Side-chain replacements in a nanobody directed at a Myrtoideae ADP-ribosyl cyclase

The target was ADP-ribosyl cyclase/cyclic ADP-ribose hydrolase from Myrtoideae.

Target sequence: MEHLEGKSLPHGGESSSSSRRDYEVFLNFRGPDTRLTITDSLYGAMIRAGICVFKDDEELRVGEEIGGELLRAISNSKIYIPIFSKDYASSKWCLRELAYMVECRKRGEKVILPIFYGVDASDLKLKTGLYGKALRKHKRQSGEETAKQWEEALREVARIKGWNLTDHG

Starting nanobody, numbered sequentially along the chain: QVQLVESGGGLVQAGGSLRLSCAASGIISKMLVLAWYRQDPGKQRALVARIFLGVSIAYDDSVKGRFTISRDNAKNTVHLQMNSLKPEDTAVYYCNALDLRDVKDYWGQGTQVTVSS

Computed backbone of the complex, before any changes:
Amino acid sequence: MEHLEGKSLPHGGESSSSSRRDYEVFLNFRGPDTRLTITDSLYGAMIRAGICVFKDDEELRVGEEIGGELLRAISNSKIYIPIFSKDYASSKWCLRELAYMVECRKRGEKVILPIFYGVDASDLKLKTGLYGKALRKHKRQSGEETAKQWEEALREVARIKGWNLTDHG
Amino acid sequence: QVQLVESGGGLVQAGGSLRLSCAASGIISKMLVLAWYRQDPGKQRALVARIFLGVSIAYDDSVKGRFTISRDNAKNTVHLQMNSLKPEDTAVYYCNALDLRDVKDYWGQGTQVTVSS
Repeated sequence: MEHLEGKSLPHGGESSSSSRRDYEVFLNFRGPDTRLTITDSLYGAMIRAGICVFKDDEELRVGEEIGGELLRAISNSKIYIPIFSKDYASSKWCLRELAYMVECRKRGEKVILPIFYGVDASDLKLKTGLYGKALRKHKRQSGEETAKQWEEALREVARIKGWNLTDHG
Repeated sequence: QVQLVESGGGLVQAGGSLRLSCAASGIISKMLVLAWYRQDPGKQRALVARIFLGVSIAYDDSVKGRFTISRDNAKNTVHLQMNSLKPEDTAVYYCNALDLRDVKDYWGQGTQVTVSS
């Protein structure tokens, strides 16, 4: 087994998007589904363990475009943790981030660790209908090519071994 | 449910070494975080060393270069090799695991490390 050389624990124990840091982890999640259940608990646990985590809560965003700072946070993070929930696919922000994460992983230096929170891989593969309505709406609103990109990102991540969690903890 | 049992603590003179071990009842290769904490009397537990996702290791500055955290997936154990011990390393040391499946921290009962002058 290979071991990486240990690094110093971060001072203060809190990640901030305003401090131009290299993040270890990028969290991708739909806030309304997960914030008060799994996302805040996971984030707190990682911060407590000295992990530099970028948490982009889409409900608190100003404006609709993914800026250069967000793209740099994704490209600089080594580990991506998408948290898939019941209404995840209704969020264009979540899907845009996911597609970029999949693109970055294809270049071969990133790890995607999916969490299936009250959903499973068959939902991402569009076999159960759970995400179907949202993706059809996106196809009408954002175009066919964009919707296909997002569907493929979901299918790619569905092939990755991850964690299955129930929505009662 | 995960149970953690620490061993390897004891009395040692300054400059000496100890190896702490933590046996787990759950599969440690699936834990998000494996860690060692210390607790001084009247204080909260403080993180000493941790492994994130089995590959990302970090240490408190006061122990970096002297302590090494490791895991053995086959034996289902976590270790803390403590070298060049100092009196200020005296504390109760706790093994900790974060299980993502139920988003819970699990703790051992602790093992005393005492470093004499």

All structures and binding effects described here were computed, and none was measured.

1. Given L32→K in CDR1 and F52→I in CDR2, binding was predicted to be essentially unaltered. The binder's L32 had only grazed target L42 and M46, whereas K32 lay against target L113 and W163. The smaller I52 kept the phenylalanine's contacts with target I51 and I79 but no longer reached V25 or M46. The pose also shifted, and gains and losses may have cancelled. The starting design remained the parent.

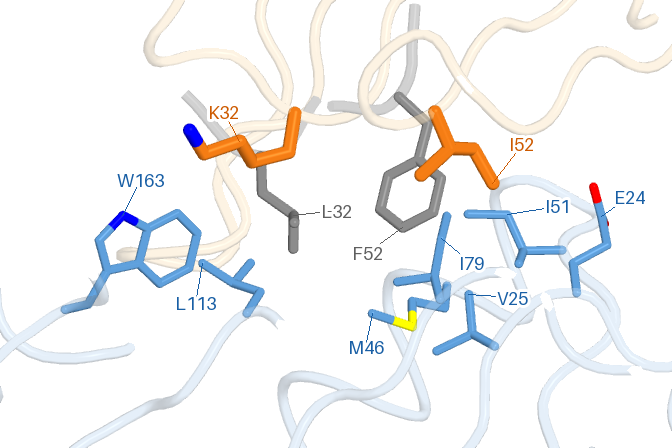
The replacements F52→I and L32→K near target M46, I51, I79, L113 and W163, with old side chains in gray, new ones in orange and target residues in blue. The close-ups each come from a single predicted structure, whose polar contacts are dashed; a bond that most other predictions lack is treated as absent in the text.

2. Carrying A58→V and Y59→F in CDR2 and D105→G in CDR3, the nanobody was predicted to bind more weakly than the parent. Binder A58 had rested against target K7 and L9, while Y59 touched target G6 and formed main-chain hydrogen bonds with K7 and L9. These contacts disappeared as the pose moved, and glycine removed the salt bridge to target R48. Either loss could have contributed, and the candidate was discarded.

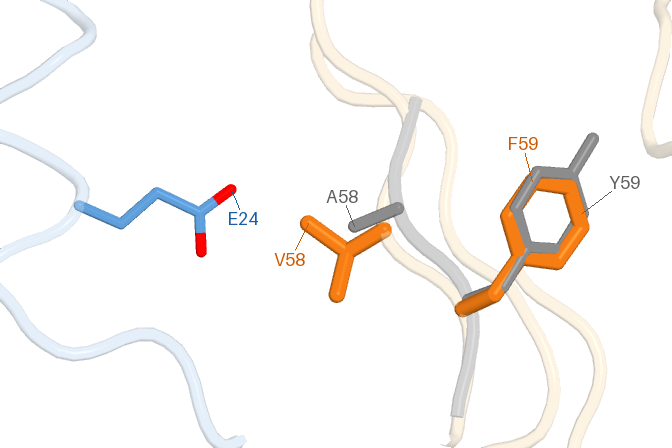
Y59→F and A58→V with target E24, the old binder superimposed on the new pose.

3. For the variant with V33→H in CDR1, I57→Y in CDR2 and V103→I in CDR3, binding was expected to be weaker than the parent's. H33 still met target A49, and the longer I103 added target L42 to the existing contact with S41. However, Y57 gave up the isoleucine's faint contact with target L4 to K7, and binder R50 lost its hydrogen bond to the backbone of target G50. These losses may have outweighed the added packing. None of the replacements was kept.

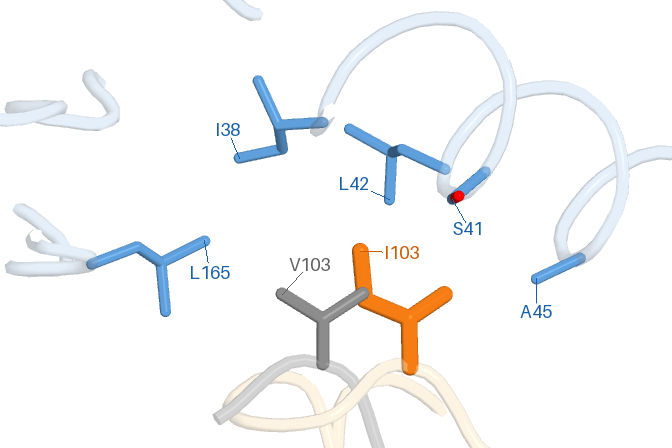
V103→I with target I38, S41, L42, A45 and L165.

4. The predicted result of F52→L and the CDR3 replacement R101→H was that binding held steady. Like isoleucine before it, L52 retained target I51 and I79 while giving up V25 and M46, which suggested that an aromatic ring was dispensable here. Both arginine and histidine at binder position 101 merely brushed the target near L165. The parent stayed as it was.

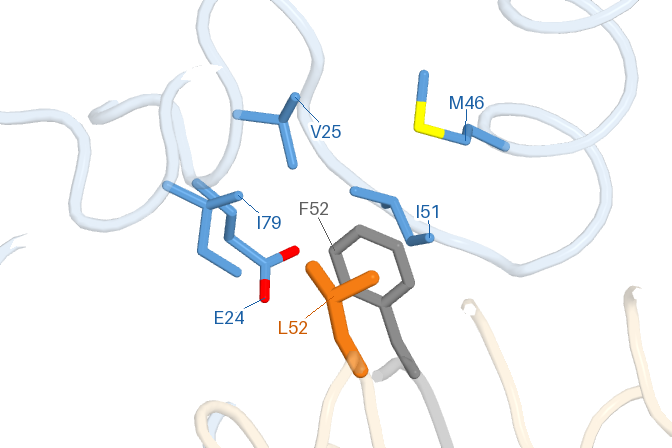
F52→L with target E24, V25, M46, I51 and I79.

5. Given L32→F, S56→T in CDR2 and L100→Y in CDR3, the model anticipated little change in binding. F32 made firmer contact than leucine had, against target L42 and L113, and T56 preserved the hydroxyl and its hydrogen bond to target E24. Y100 stayed on target W163 but exchanged I115 for L165. The added packing brought no evident net benefit, and the candidate was not adopted.

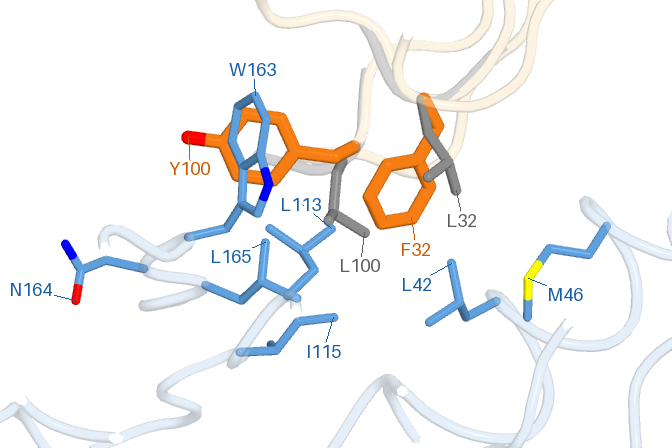
L100→Y and L32→F with target L42, L113, I115, W163 and L165.

6. Carrying Y59→M and the CDR3 replacement L98→M, the candidate was probably a weaker binder than the parent, according to the prediction. M98 sat on target A45 just as leucine had. M59, however, lost both the contact with target G6 and the main-chain pairing with K7 and L9. Position 59 was thus the likelier cause, perhaps because a flexible methionine held this stretch of backbone in place less well than a ring. The parent was retained.

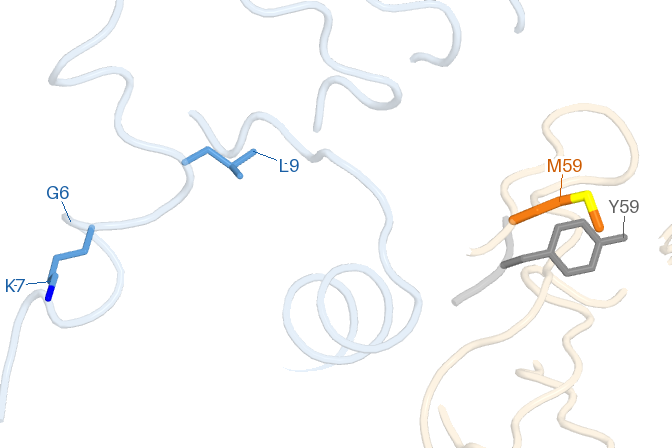
Y59→M with target G6, K7 and L9.

7. For the variant with K30→R in CDR1 and S56→L, binding was expected to be far weaker than the parent's. R30 settled against target W163, which lysine had hardly reached. L56 touched target E24 and I79, but put a nonpolar group beside a carboxylate that had been accepting a hydrogen bond from serine. Binder R50 also lost its hydrogen bonds to the backbone of target A49 and G50. Disruption of this polar cluster was a plausible explanation, and the candidate was rejected.

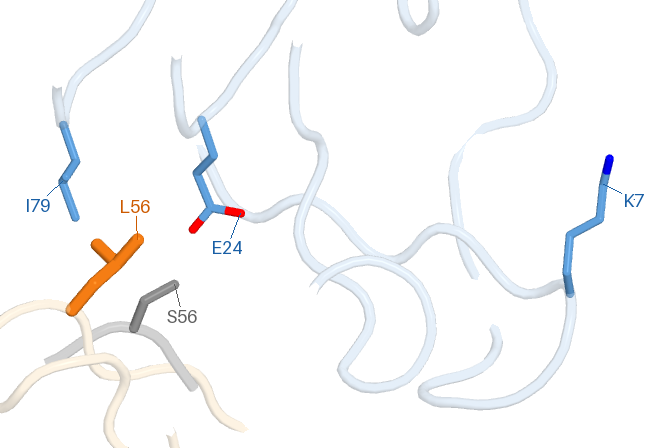
S56→L with target K7, E24 and I79.

8. The predicted outcome of Y59→F with L100→M was that binding improved. F59 kept the contact with target G6 and the main-chain bonds to K7 and L9, so the tyrosine hydroxyl appeared unnecessary, and phenylalanine had not made the detachment in candidate 2 inevitable. The longer, unbranched M100 reached target L42 while keeping I115 and W163. Better filling of this hydrophobic surface may explain the gain, although neither replacement was tested alone. This candidate became the parent.

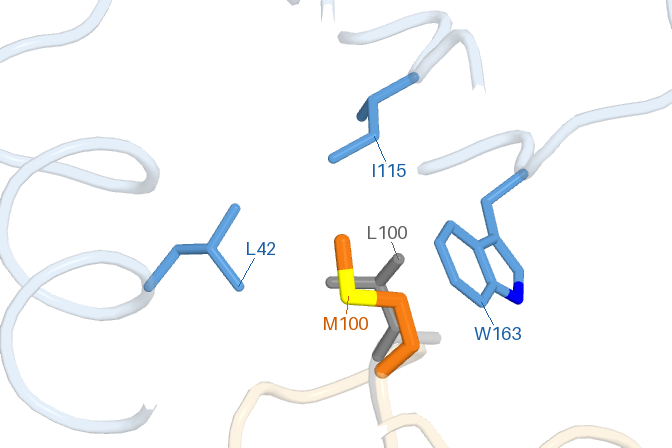
L100→M with target L42, I115 and W163.

9. Given L32→F and V103→I, binding was predicted to be improved. In the parent, binder L32 lay on target M46 and W163, and the larger ring added L42 and I81. I103 extended the valine's contacts with target S41 and L42 to include I38. Both changes placed more nonpolar surface against hydrophobic residues. Each had appeared earlier in a candidate that did not advance, so their value probably depended on the accompanying residues. Both were carried forward.

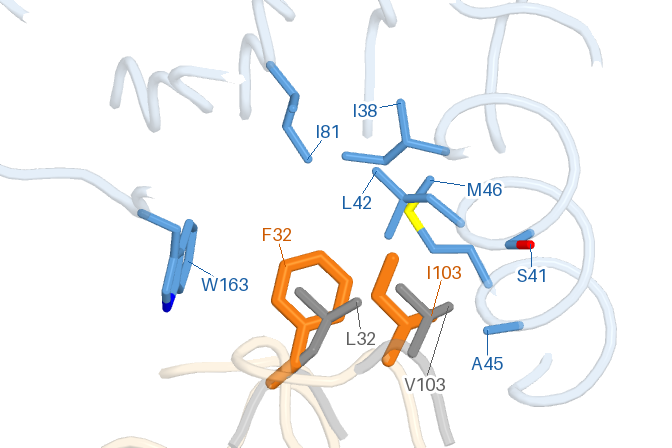
V103→I and L32→F with target I38, S41, L42, M46, I81 and W163.

10. Carrying L53→W and S56→M, both in CDR2, the nanobody was expected to bind less strongly than the parent. W53 spread over target I79, L113 and W163, where leucine had by now only skimmed L113. M56 lay against target E24 and I79 but, like leucine in candidate 7, could not supply the hydrogen bond to E24. That shared loss pointed to position 56, though a cost from the bulky tryptophan could not be excluded. Neither replacement was kept.

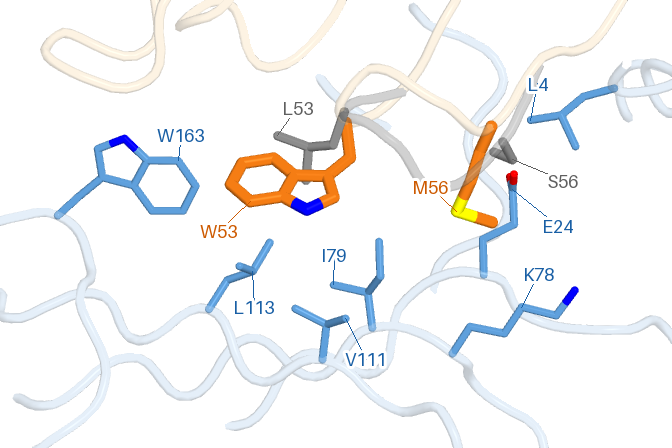
S56→M and L53→W with target E24, I79, L113 and W163.

11. For the variant with R50→N and I57→S in CDR2, the expectation was of far weaker binding than the parent's. No reliable pose emerged, so only the former contacts could be interpreted. Binder R50 had formed a salt bridge with target E24 and hydrogen bonds to the backbone of A49 and G50, an arrangement that a short, neutral asparagine was unlikely to reproduce. Binder I57 had rested on target L4 and G6 and paired its main chain with K7. Two likely anchors had been altered together, and the candidate was discarded.

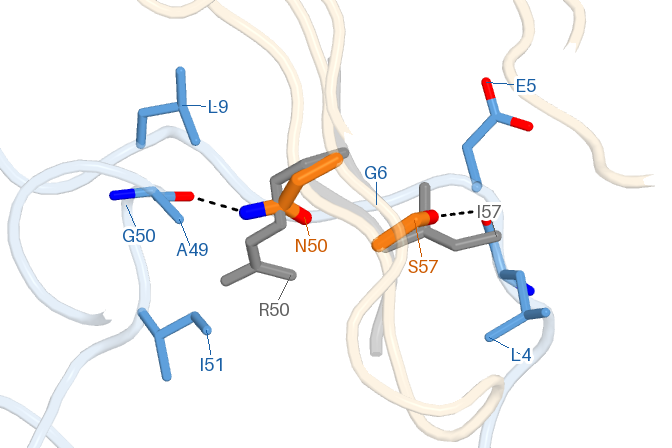
I57→S and R50→N with target L4, G6, L9, A49 and G50.

12. The predicted effect of F52→L, L53→N and D105→H was stronger binding. L52 kept target I51 and I79 and exchanged V25 for E24, while N53 made contact with target I79. The parent's D105 had retained only a marginal contact with target R48, whereas H105 lay on target A45 and hydrogen-bonded to its backbone. Framework Y37 of the binder also gained a hydrogen bond to the backbone of target R48. These polar contacts with the helix may have outweighed some packing lost by binder F32 and M100, but no replacement could be credited individually. All three entered the new parent.

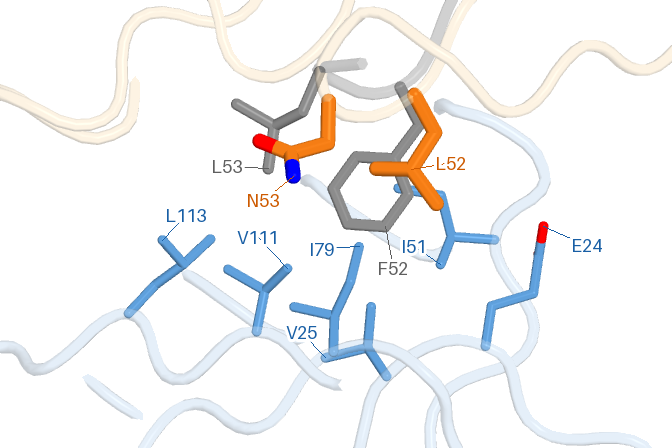
F52→L and L53→N with target E24, V25, I51, I79 and L113.

13. Given A58→S, M100→L and H105→Y, binding was predicted to be greatly diminished. S58 kept target L9 but lost K7, and L100 touched target L42 and W163 as methionine had. Y105 kept the histidine's contacts, spread onto target R48 and A49, and added a hydrogen bond to the A49 backbone. Meanwhile, binder V33 left target A49, Y37 lost its bond to R48, and I57 left G6. The tyrosine may have displaced its neighbours, but the contacts did not readily explain so large a decline. The parent was retained.

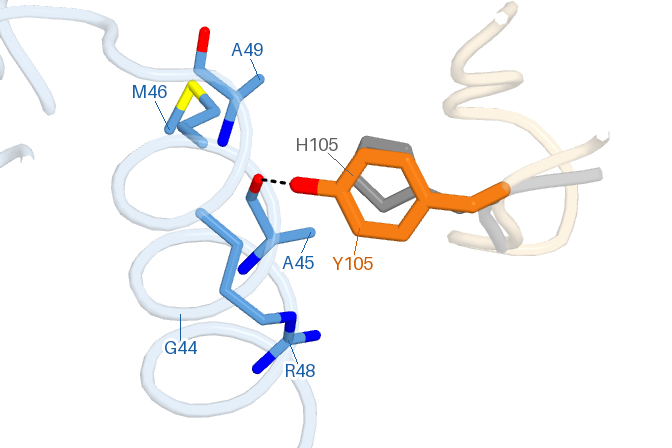
H105→Y with target A45, R48 and A49.

14. Carrying A58→S, F59→Y and R101→P, the candidate was predicted to be a weaker binder than the parent. Neither S58 nor Y59 held the target's N-terminal loop, and binder I57 and L47 lost their grip on it too. P101, like arginine, was only at the fringe of target L165. Because tyrosine had paired with the loop in the starting design, serine at 58 was the more likely cause, although proline could have altered CDR3. The candidate was set aside.

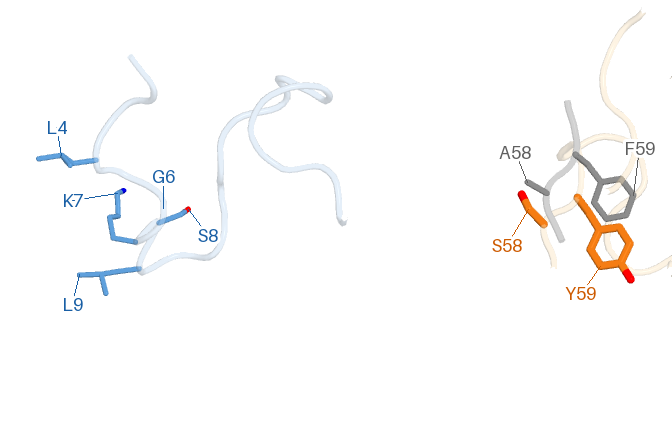
F59→Y and A58→S with target L4, G6, K7, S8 and L9.

15. For the variant with A58→F, F59→R and I103→L, binding was expected to be weaker than the parent's. The pose shifted, and binder positions 57 to 59 all lost their contacts with the target's N-terminal loop, possibly because a large ring could not occupy the alanine's place. L103 kept target S41 and L42 but lost I38 and L165, suggesting that the branching of isoleucine fitted better. These replacements were not kept.

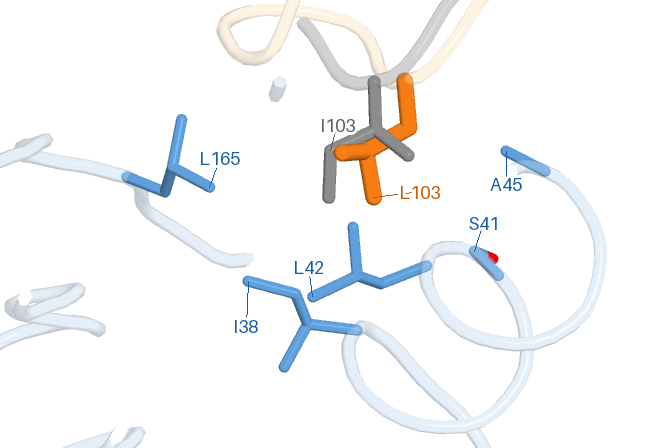
I103→L with target I38, S41, L42, A45 and L165.

The best design overall was candidate 12, which combined L32→F, F52→L, L53→N, Y59→F, L100→M, V103→I and D105→H. It had a confidently modelled interface and was predicted to bind far more strongly than the starting nanobody.

Final sequence: QVQLVESGGGLVQAGGSLRLSCAASGIISKMFVLAWYRQDPGKQRALVARILNGVSIAFDDSVKGRFTISRDNAKNTVHLQMNSLKPEDTAVYYCNALDMRDIKHYWGQGTQVTVSS

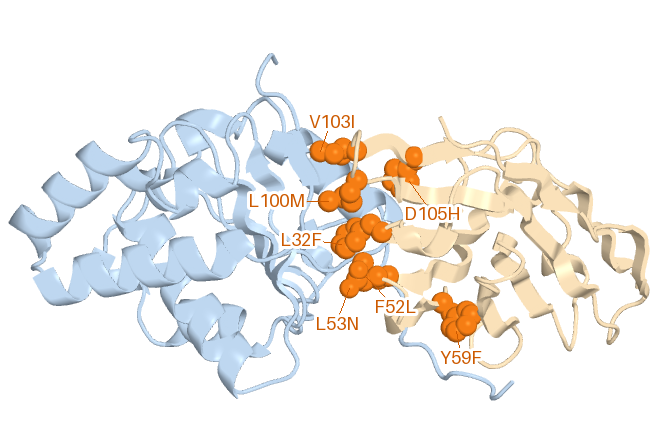
The whole final complex, with the target in pale blue, the binder in pale orange and the side chains that differ from the start as orange spheres.

Taken together, the predictions favored three features. The first was main-chain pairing between binder positions 57 to 59 and the target's N-terminal loop at K7 and L9, with isoleucine at 57, a small alanine at 58 and an aromatic ring at 59. The second was nonpolar cover for the target's hydrophobic surface: F32 on target M46, I81 and L113, M100 on L42 and W163, and I103 on I38, L42 and L165, with leucine sufficient at binder position 52 against target I51 and I79. The third was a set of polar anchors, with binder R50 paired with target E24, and H105 and Y37 bonded to the helix backbone at target A45 and R48.

The predictions disfavored every candidate that replaced binder R50, I57 or A58, or that put methionine or arginine at 59, although each such change came with others. They also favored a small hydroxyl-bearing residue over leucine or methionine at binder position 56, even though its bond to target E24 was not a steady contact in the final model. Extra bulk was no dependable route to stronger predicted binding, since W53 and Y105 each touched more of the target in candidates that fared worse.